The target is a rhodanese domain-containing protein from Sulfolobaceae.

Target sequence: MTQVIESYSSPFYKNIIDLPPSMVRKLWKSGKIMILDIRTPQEYEEHHIPGAILAPLDYLEHLTELFEDKEVAVVCEHGNRARYATYGMPHLYKKRAYYMIGGMALWMCLPVA

Starting nanobody binder, numbered sequentially rather than by an antibody scheme: DVQLVESGGGVVQPGGSLRLSCVASGYTVSGNLNGWYRQAPGKEREKVAHILYGGATLYADSAKGRFTISRDESKNTVYLQMNSLRPEDTAAYYCRALPYSSKEGYWGQGTLVTVSS

Structure prediction before any mutation:
């Protein structure tokens, strides 16, 4: 895990790494990261990862102080908004940020346990 | 227009407890982001506790286990229960709101907490 993260870092986006949902879930269960759900409140209410922090994209910059001291996984429904919120806004992250590939759609496909 | 009014501050001995209140108007606290910050003399304002849009709570390390943020929707009020108070908790405490319908954050005027031996 750590070796893969360091190998995939780039000088322009050194804080941002792509991860599949299975790896995000492992990190989250271990207590190592916070999940930021950047979808709308309506999408979150319909379903969400238990314990995920609702941080809607339109307000994300106002919330940076709440996650700046933490490693985060950024999650949307299919990955497009989260790619923008990470690779399009790299300045928001002072620590490692994970872009979750495929968003909630792919997360929902994970096996139980 | 959004207004936040804090109350409940005062002077207490170390180990004591206080409950701060933040009465909100201009938005409903239910489902919205509210937080507590504090600023000790000569220091920068720091986060203490937050309740987020989805209802999750976050605490600063200095507050974990001692402070609890909550809200009473019928009174449109946010609380900070502070237990096991220490002299280093002495500060002006501020309520913050970031209502979902607004892109602006709002602050109250603060309430002073003094913990003295």
């Amino acid at each position: 895990m750590t070796q893969v993260i360091e190998s995939y870092s780039s000088p322009f986006y050194k804080n941002i790494i792509d991860l599949p949902p299975s790896m995000v879930r492992k990190l989250w269960k271990s207590g190592k990261i916070m999940i930021l759900d950047i979808r709308t409140p309506q999408e979150y209410e319909e379903h969400h990862i238990p314990g995920a922090i609702l941080a809607p994209l339109d307000y994300l910059e106002h919330l940076t102080e709440l996650f700046e001291d933490k490693e985060v996984a950024v999650v949307c429904e299919h990955g497009n908004r989260a790619r923008y919120a990470t690779y399009g806004m790299p300045h928001l992250y002072k620590k490692r940020a994970y872009y979750m590939i495929g968003g909630m759609a792919l997360w929902m496909c994970l096996p139980v346990a | 227009d959004v207004q936040l009014v804090e109350s409940g501050g005062g002077v207490v001995q170390p180990g004591g407890s206080l409950r701060l209140s933040c009465v909100a108007s201009g938005y409903t606290v239910s489902g919205n982001l509210n937080g507590w910050y504090r600023q000790a003399p000569g220091k920068e304002r720091e986060k203490v506790a937050h309740i987020l849009y989805g209802g999750a709570t976050l605490y600063a390390d200095s507050a974990k286990g001692r402070f609890t943020i909550s809200r009473d929707e019928s009174k449109n009020t946010v609380y900070l229960q502070m237990n096991s108070l220490r002299p280093e908790d002495t500060a002006a405490y501020y309520c913050r709101a970031l209502p979902y319908s607004s892109k602006e954050g709002y602050w109250g005027q603060g309430t002073l907490v003094t913990v003295s031996s």

All structures and outcomes here are computed predictions, with nothing measured in a lab.

## Trial 1: S102I

Ser102, in the binder's CDR3 loop, only grazes target Tyr59. Following S102I, how does the binder compare with the starting design, the initial reference?

It is predicted to bind comparably, so the mutation is not kept. Isoleucine also just brushes target Tyr59, suggesting that its extra hydrophobic surface finds little to cover.

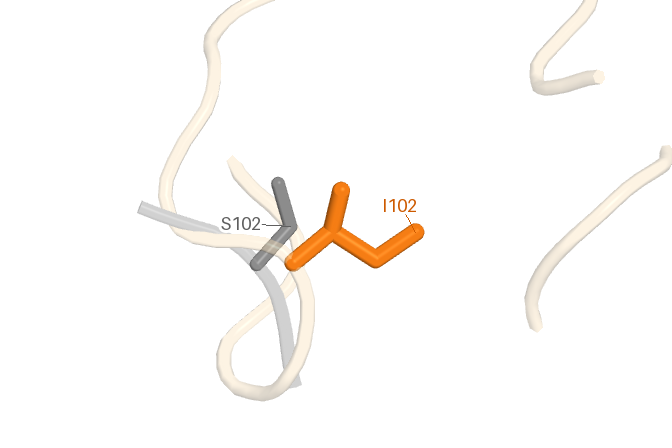
S102I, with the old side chain gray and the new one orange; target residues, blue in close-ups, are too distant to appear here. Throughout, dashed lines are the polar contacts of just the one model drawn; a bond that most other predictions lack is treated as absent in the text.

## Trial 2: L52F

Binder Leu52, in CDR2, rests against target Ile53. Does the L52F variant hold the target more tightly?

In the model, yes, and it becomes the reference. Phe52 keeps target Ile53 and also reaches Leu66, so the larger ring probably fills this hydrophobic patch better. Elsewhere, binder Arg96 gains a salt bridge with target Glu65 and binder Tyr53 a hydrogen bond to target Glu45, although some CDR3 packing is lost.

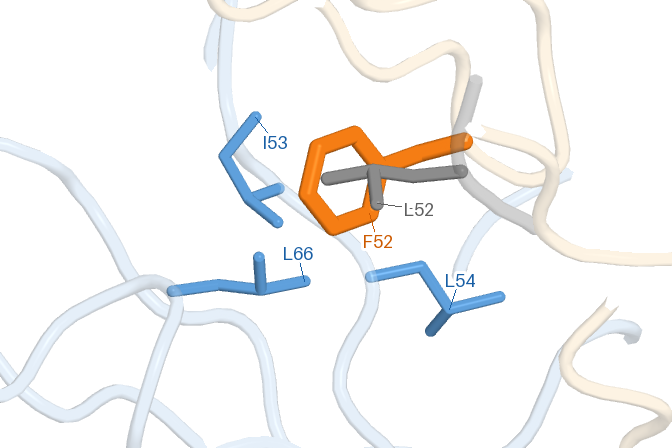
L52F beside target Ile53, Leu54 and Leu66.

## Trial 3: Y53I and G54H

In CDR2, binder Tyr53 contacts target Pro41, Tyr44 and Leu54 and hydrogen-bonds to Glu45, while binder Gly54 skims target Tyr44. What consequence do Y53I and G54H together have for binding?

Predicted binding becomes far weaker, and both are dropped. Binder Ile53 retains only target Leu54, while His54 presses against target Tyr44. The lost tyrosine contacts or the bulk replacing glycine could be responsible; this trial cannot separate them.

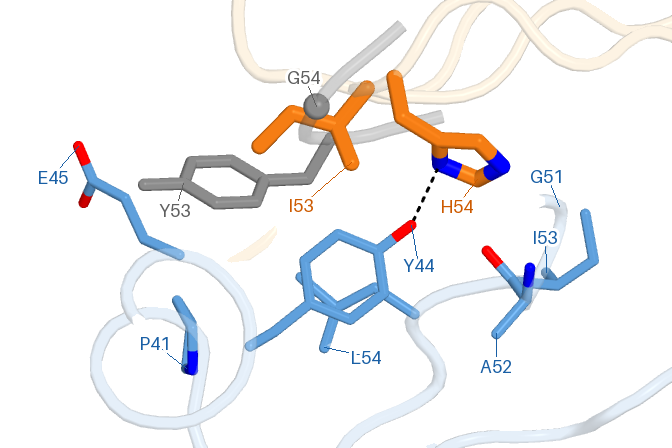
Y53I and G54H among target residues including Pro41, Tyr44, Glu45 and Leu54.

## Trial 4: T57Y

Binder Thr57, in CDR2, makes only slight contact with target Ile53. After T57Y, how does binding compare with the reference?

It is computed to be worse, so threonine stays. Tyr57 finds no lasting partner, and binder Lys103 loses its hydrogen bond to the backbone of target Asp58. The effect may be indirect, since the local contacts do not explain it.

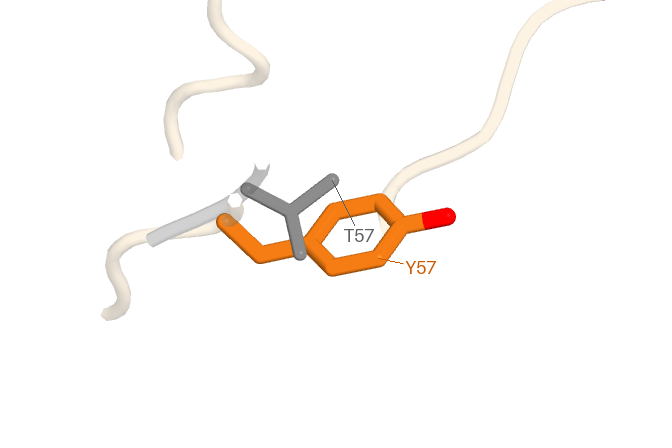
T57Y, with no target residue near enough to be drawn.

## Trial 5: K103I

Binder Lys103, in CDR3, hydrogen-bonds to the backbone of target Asp58 and lies against Tyr59 and His62, bonding to the latter through its own backbone. Does K103I tighten the binder's hold?

Seemingly not; the modelled grip loosens, and lysine is retained. Ile103 keeps only the packing against target His62. A short, branched hydrocarbon probably cannot replace lysine's reach and hydrogen-bond donor.

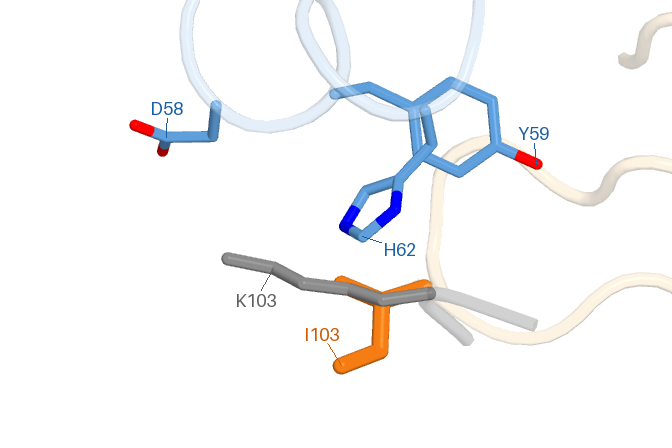
K103I with target Asp58, Tyr59 and His62.

## Trial 6: L33V and P99L

Binder Leu33, in CDR1, lightly touches target Leu63 and Leu66, while binder Pro99, in CDR3, has no consistent target contact. What do L33V and P99L together do to binding?

Binding is predicted to strengthen, and both join the reference. Val33 makes the same light contacts, while the backbone of Leu99 hydrogen-bonds to target Tyr59. Replacing proline frees the backbone and may help the loop settle, but neither mutation can be credited alone.

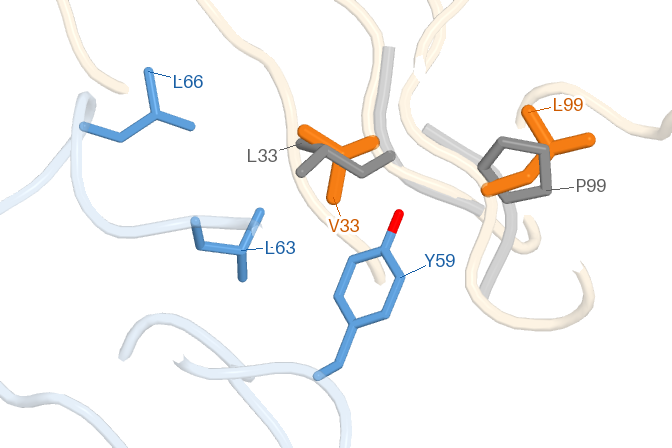
L33V and P99L with target Tyr59, Leu63 and Leu66.

## Trial 7: H50W

Binder His50, in CDR2, sits against target Leu66. Following H50W, how does the binder compare with the reference?

It is expected to bind about as well, and histidine stays. Trp50 contacts target Glu65 as well as Leu66, and binder Leu98 gains packing nearby, but binder Leu99 loses its bond to target Tyr59. The gains and the loss may cancel.

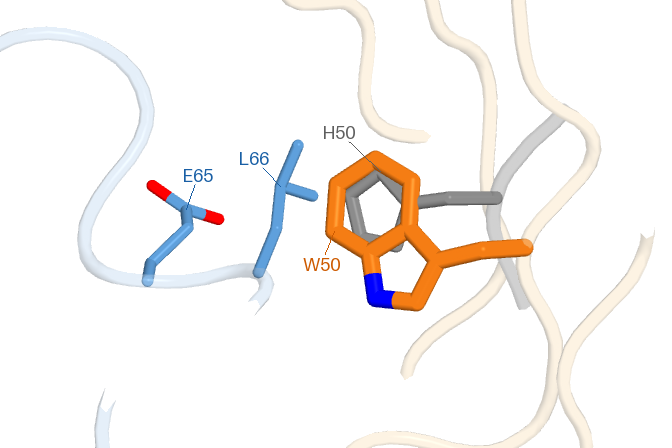
H50W beside target Glu65 and Leu66.

## Trial 8: L58I and K103G

Binder Leu58, in CDR2, contacts target Met34, Leu66 and Lys70. Binder Lys103 lies along target Asp58, Tyr59 and His62, bonding to the Asp58 backbone. Does a variant with L58I and K103G hold on more tightly?

No, its predicted grip slackens, and neither mutation is kept. Ile58 meets target Met34 and Ile53, while Gly103 loses the hydrogen bond and nearly all packing. Removing the lysine is a plausible cause, given K103I, though L58I may contribute.

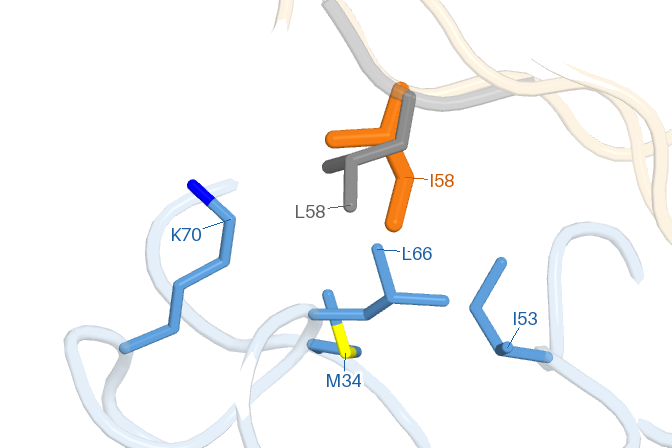
L58I with target Met34, Ile53, Leu66 and Lys70.

## Trial 9: G54F

Binder Gly54 is in faint contact with target Tyr44. What effect does G54F have on binding?

Computed binding becomes much weaker, so glycine remains. Phe54 lies against target Tyr44 and Glu45, while binder Tyr53 loses its own contact with Tyr44. Together with the variant carrying G54H, this suggests that the loop needs glycine's small size or backbone flexibility.

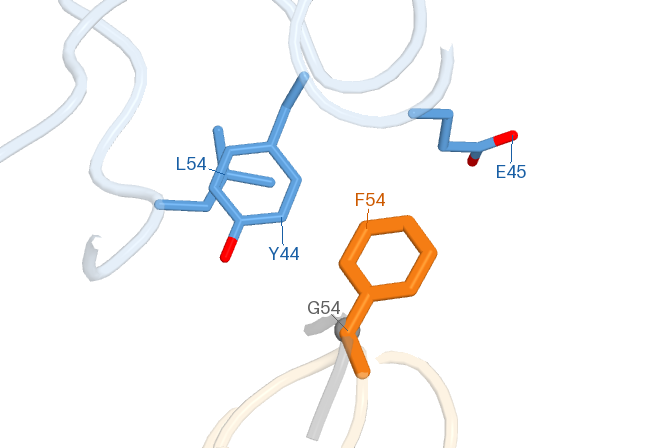
G54F with target Tyr44, Glu45 and Leu54.

## Trial 10: F52Y and R96N

Binder Phe52 covers target Ile53 and Leu66, and binder Arg96, in CDR3, forms a salt bridge with target Glu65. With F52Y and R96N, how does the binder compare with the reference?

It is predicted to bind far worse, and both are discarded. Tyr52 keeps the same partners, but Asn96 makes no stable contact, and binder Tyr37 also loses its hydrogen bond to target Glu65. Depriving that carboxylate of partners may be costly, as may placing a hydroxyl in a hydrophobic patch.

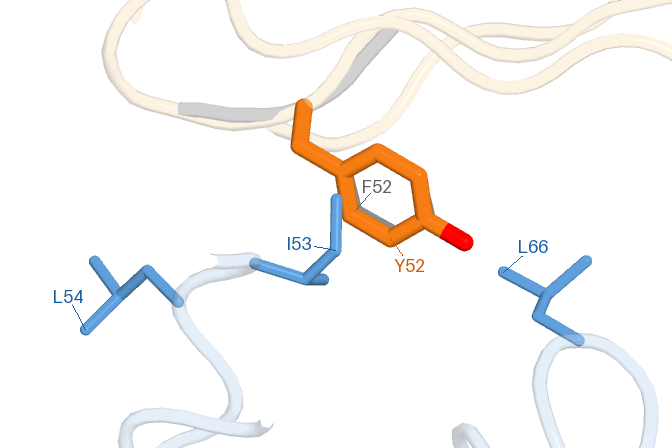
F52Y beside target Ile53, Leu54 and Leu66.

## Trial 11: E104P

Binder Glu104, in CDR3, just brushes target Tyr59. Does the E104P variant grip more tightly?

Seemingly not; its modelled grip stays similar, and the reference stands. Pro104 has no steady partner, and binder Lys64 now lies near the like-charged target Lys70. The glutamate side chain probably contributes little.

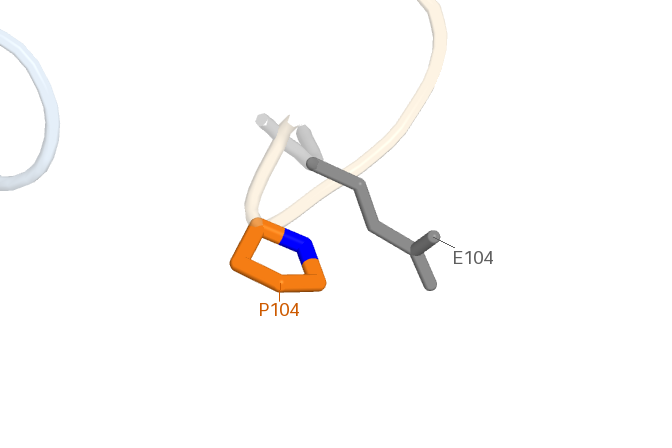
E104P, with no target residue close enough to show.

## Trial 12: Y53I

Binder Tyr53 rests on target Tyr44, Glu45 and Leu54, hydrogen-bonding to Glu45. What consequence does Y53I have on its own?

Predicted binding becomes stronger, and the variant becomes the reference. Binder Ile53 contacts target Leu54 and Tyr59, while binder Val33 gains packing with target Tyr59 and Leu63 and a backbone hydrogen bond to Tyr59. The smaller side chain may permit a closer fit that outweighs the hydrogen bonds lost at binder positions 53, 99 and 100. This points to G54H as the likely problem in trial 3, although the reference has changed since.

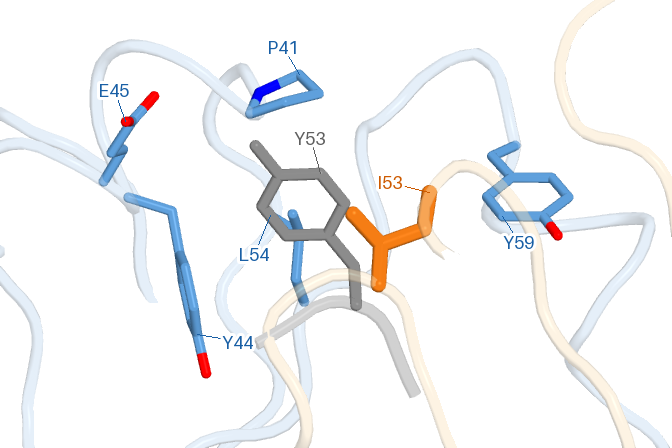
Y53I with target Pro41, Tyr44, Glu45, Leu54 and Tyr59.

## Trial 13: A56F and L58M

In CDR2, binder Ala56 touches target Ile53, and binder Leu58 touches target Met34 and Phe67. Following A56F and L58M, how does binding compare with the reference?

It is expected to be worse, so neither is carried forward. Phe56 adds target Met34 and Met58 keeps leucine's partners, but binder Tyr100 loses its packing and hydrogen bond with target Asp58. One or both mutations may shift how the binder sits.

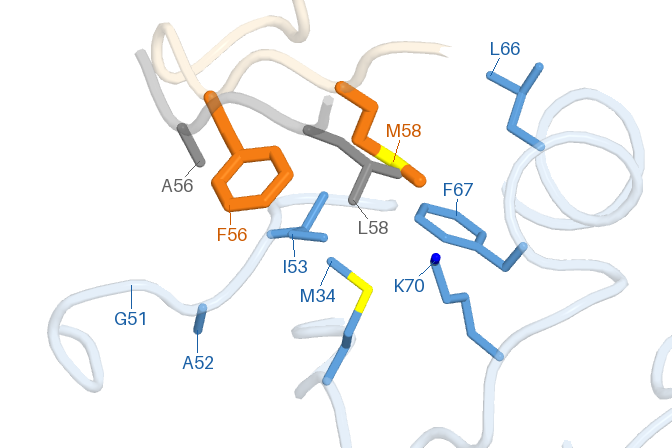
A56F and L58M among target residues including Met34, Ile53 and Phe67.

## Trial 14: K103Y

Binder Lys103 contacts target Tyr59 and hydrogen-bonds with target His62 and the Asp58 backbone. Does K103Y give a firmer hold?

Apparently not; the computed hold is similar, and lysine stays. Tyr103 lies against all three target residues and bonds to both the backbone and side chain of Asp58, while binder Tyr100 loses that aspartate. Unlike isoleucine or glycine, a long hydrogen-bond donor seems able to stand in for lysine.

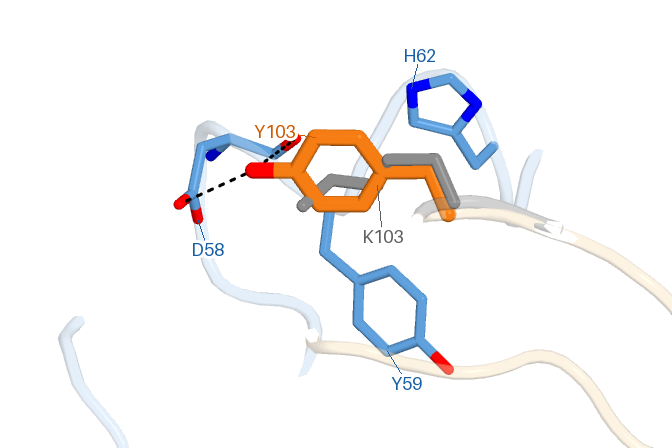
K103Y with target Asp58, Tyr59 and His62.

## Trial 15: Y100P

Binder Tyr100, in CDR3, spans target Pro41, Pro56, Asp58 and Tyr59 and hydrogen-bonds to Asp58. What does Y100P do to binding?

Binding weakens in the prediction, so tyrosine is kept. Pro100 reaches only target Tyr59. New hydrogen bonds from binder Asn32 and Leu99 apparently cannot make up for the lost ring and hydroxyl, and proline may also constrain the loop.

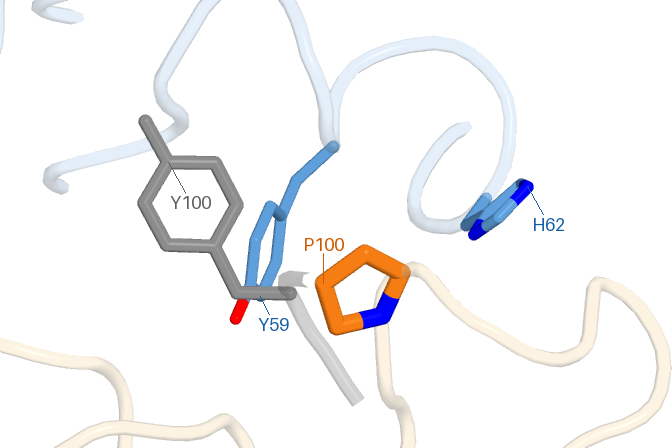
Y100P, with the old binder laid onto the new pose, beside target Tyr59 and His62.

## Trial 16: E104Y

Binder Glu104 now hydrogen-bonds through its backbone to target His62. After E104Y, how does the binder compare with the reference?

It is predicted to bind comparably, and the mutation is not adopted. Tyr104 keeps the bond, though binder Lys103 loses its packing with target Tyr59. A contact made by the backbone probably depends little on the side chain.

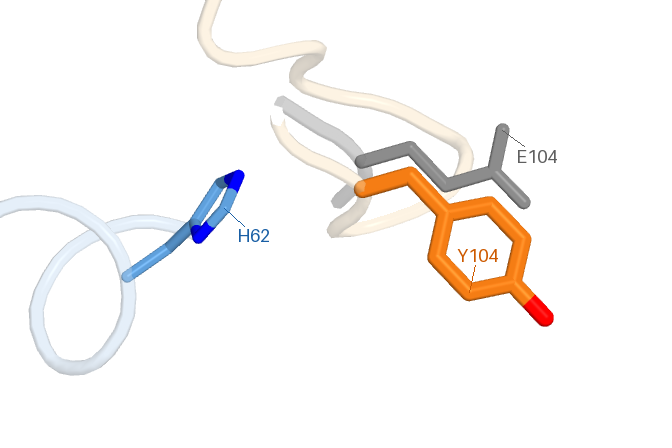
E104Y beside target His62.

## What this target wants from a binder

The best design overall comes from trial 12. It carries L33V, L52F, Y53I and P99L and is predicted to bind far better than the start, with a confidently modelled interface.

Final sequence: DVQLVESGGGVVQPGGSLRLSCVASGYTVSGNVNGWYRQAPGKEREKVAHIFIGGATLYADSAKGRFTISRDESKNTVYLQMNSLRPEDTAAYYCRALLYSSKEGYWGQGTLVTVSS

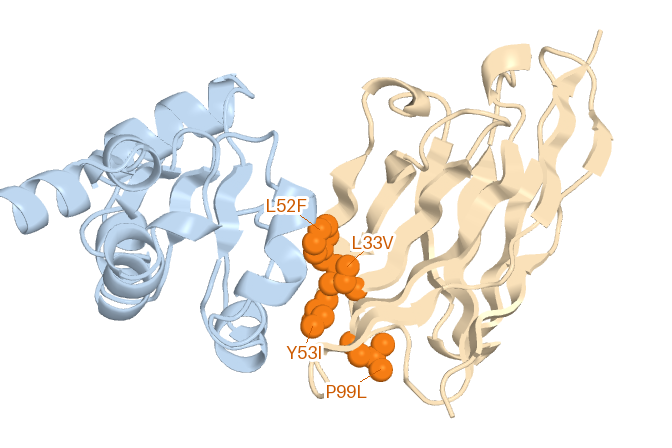
The final complex, with the target pale blue, the binder pale orange and the side chains that differ from the start as orange spheres.

The predictions favor a hydrophobic CDR2 face against target Met34, Ile53, Leu54, Leu66 and Phe67. On the binder, this means phenylalanine at 52 and the compact isoleucine at 53, supported by His50, Ala56 and Leu58.

Around target Asp58, Tyr59, His62 and Leu63, they favor packing combined with hydrogen bonds. Binder Val33 and Leu98 supply aliphatic side chains and backbone bonds, position 100 suits a tyrosine, and position 103 suits a long donor such as lysine or tyrosine. Binder Val33 and Leu99 are supported only as a pair. Target Glu65 appears to prefer polar partners, and the binder's framework Lys47 bonds to its backbone.

The predictions argue against bulk at binder Gly54, tyrosine at 57, proline at 100 and isoleucine at 103. They also disfavor the pairs F52Y with R96N, L58I with K103G, and A56F with L58M. Larger side chains at binder positions 50, 102 and 104 bring no predicted gain.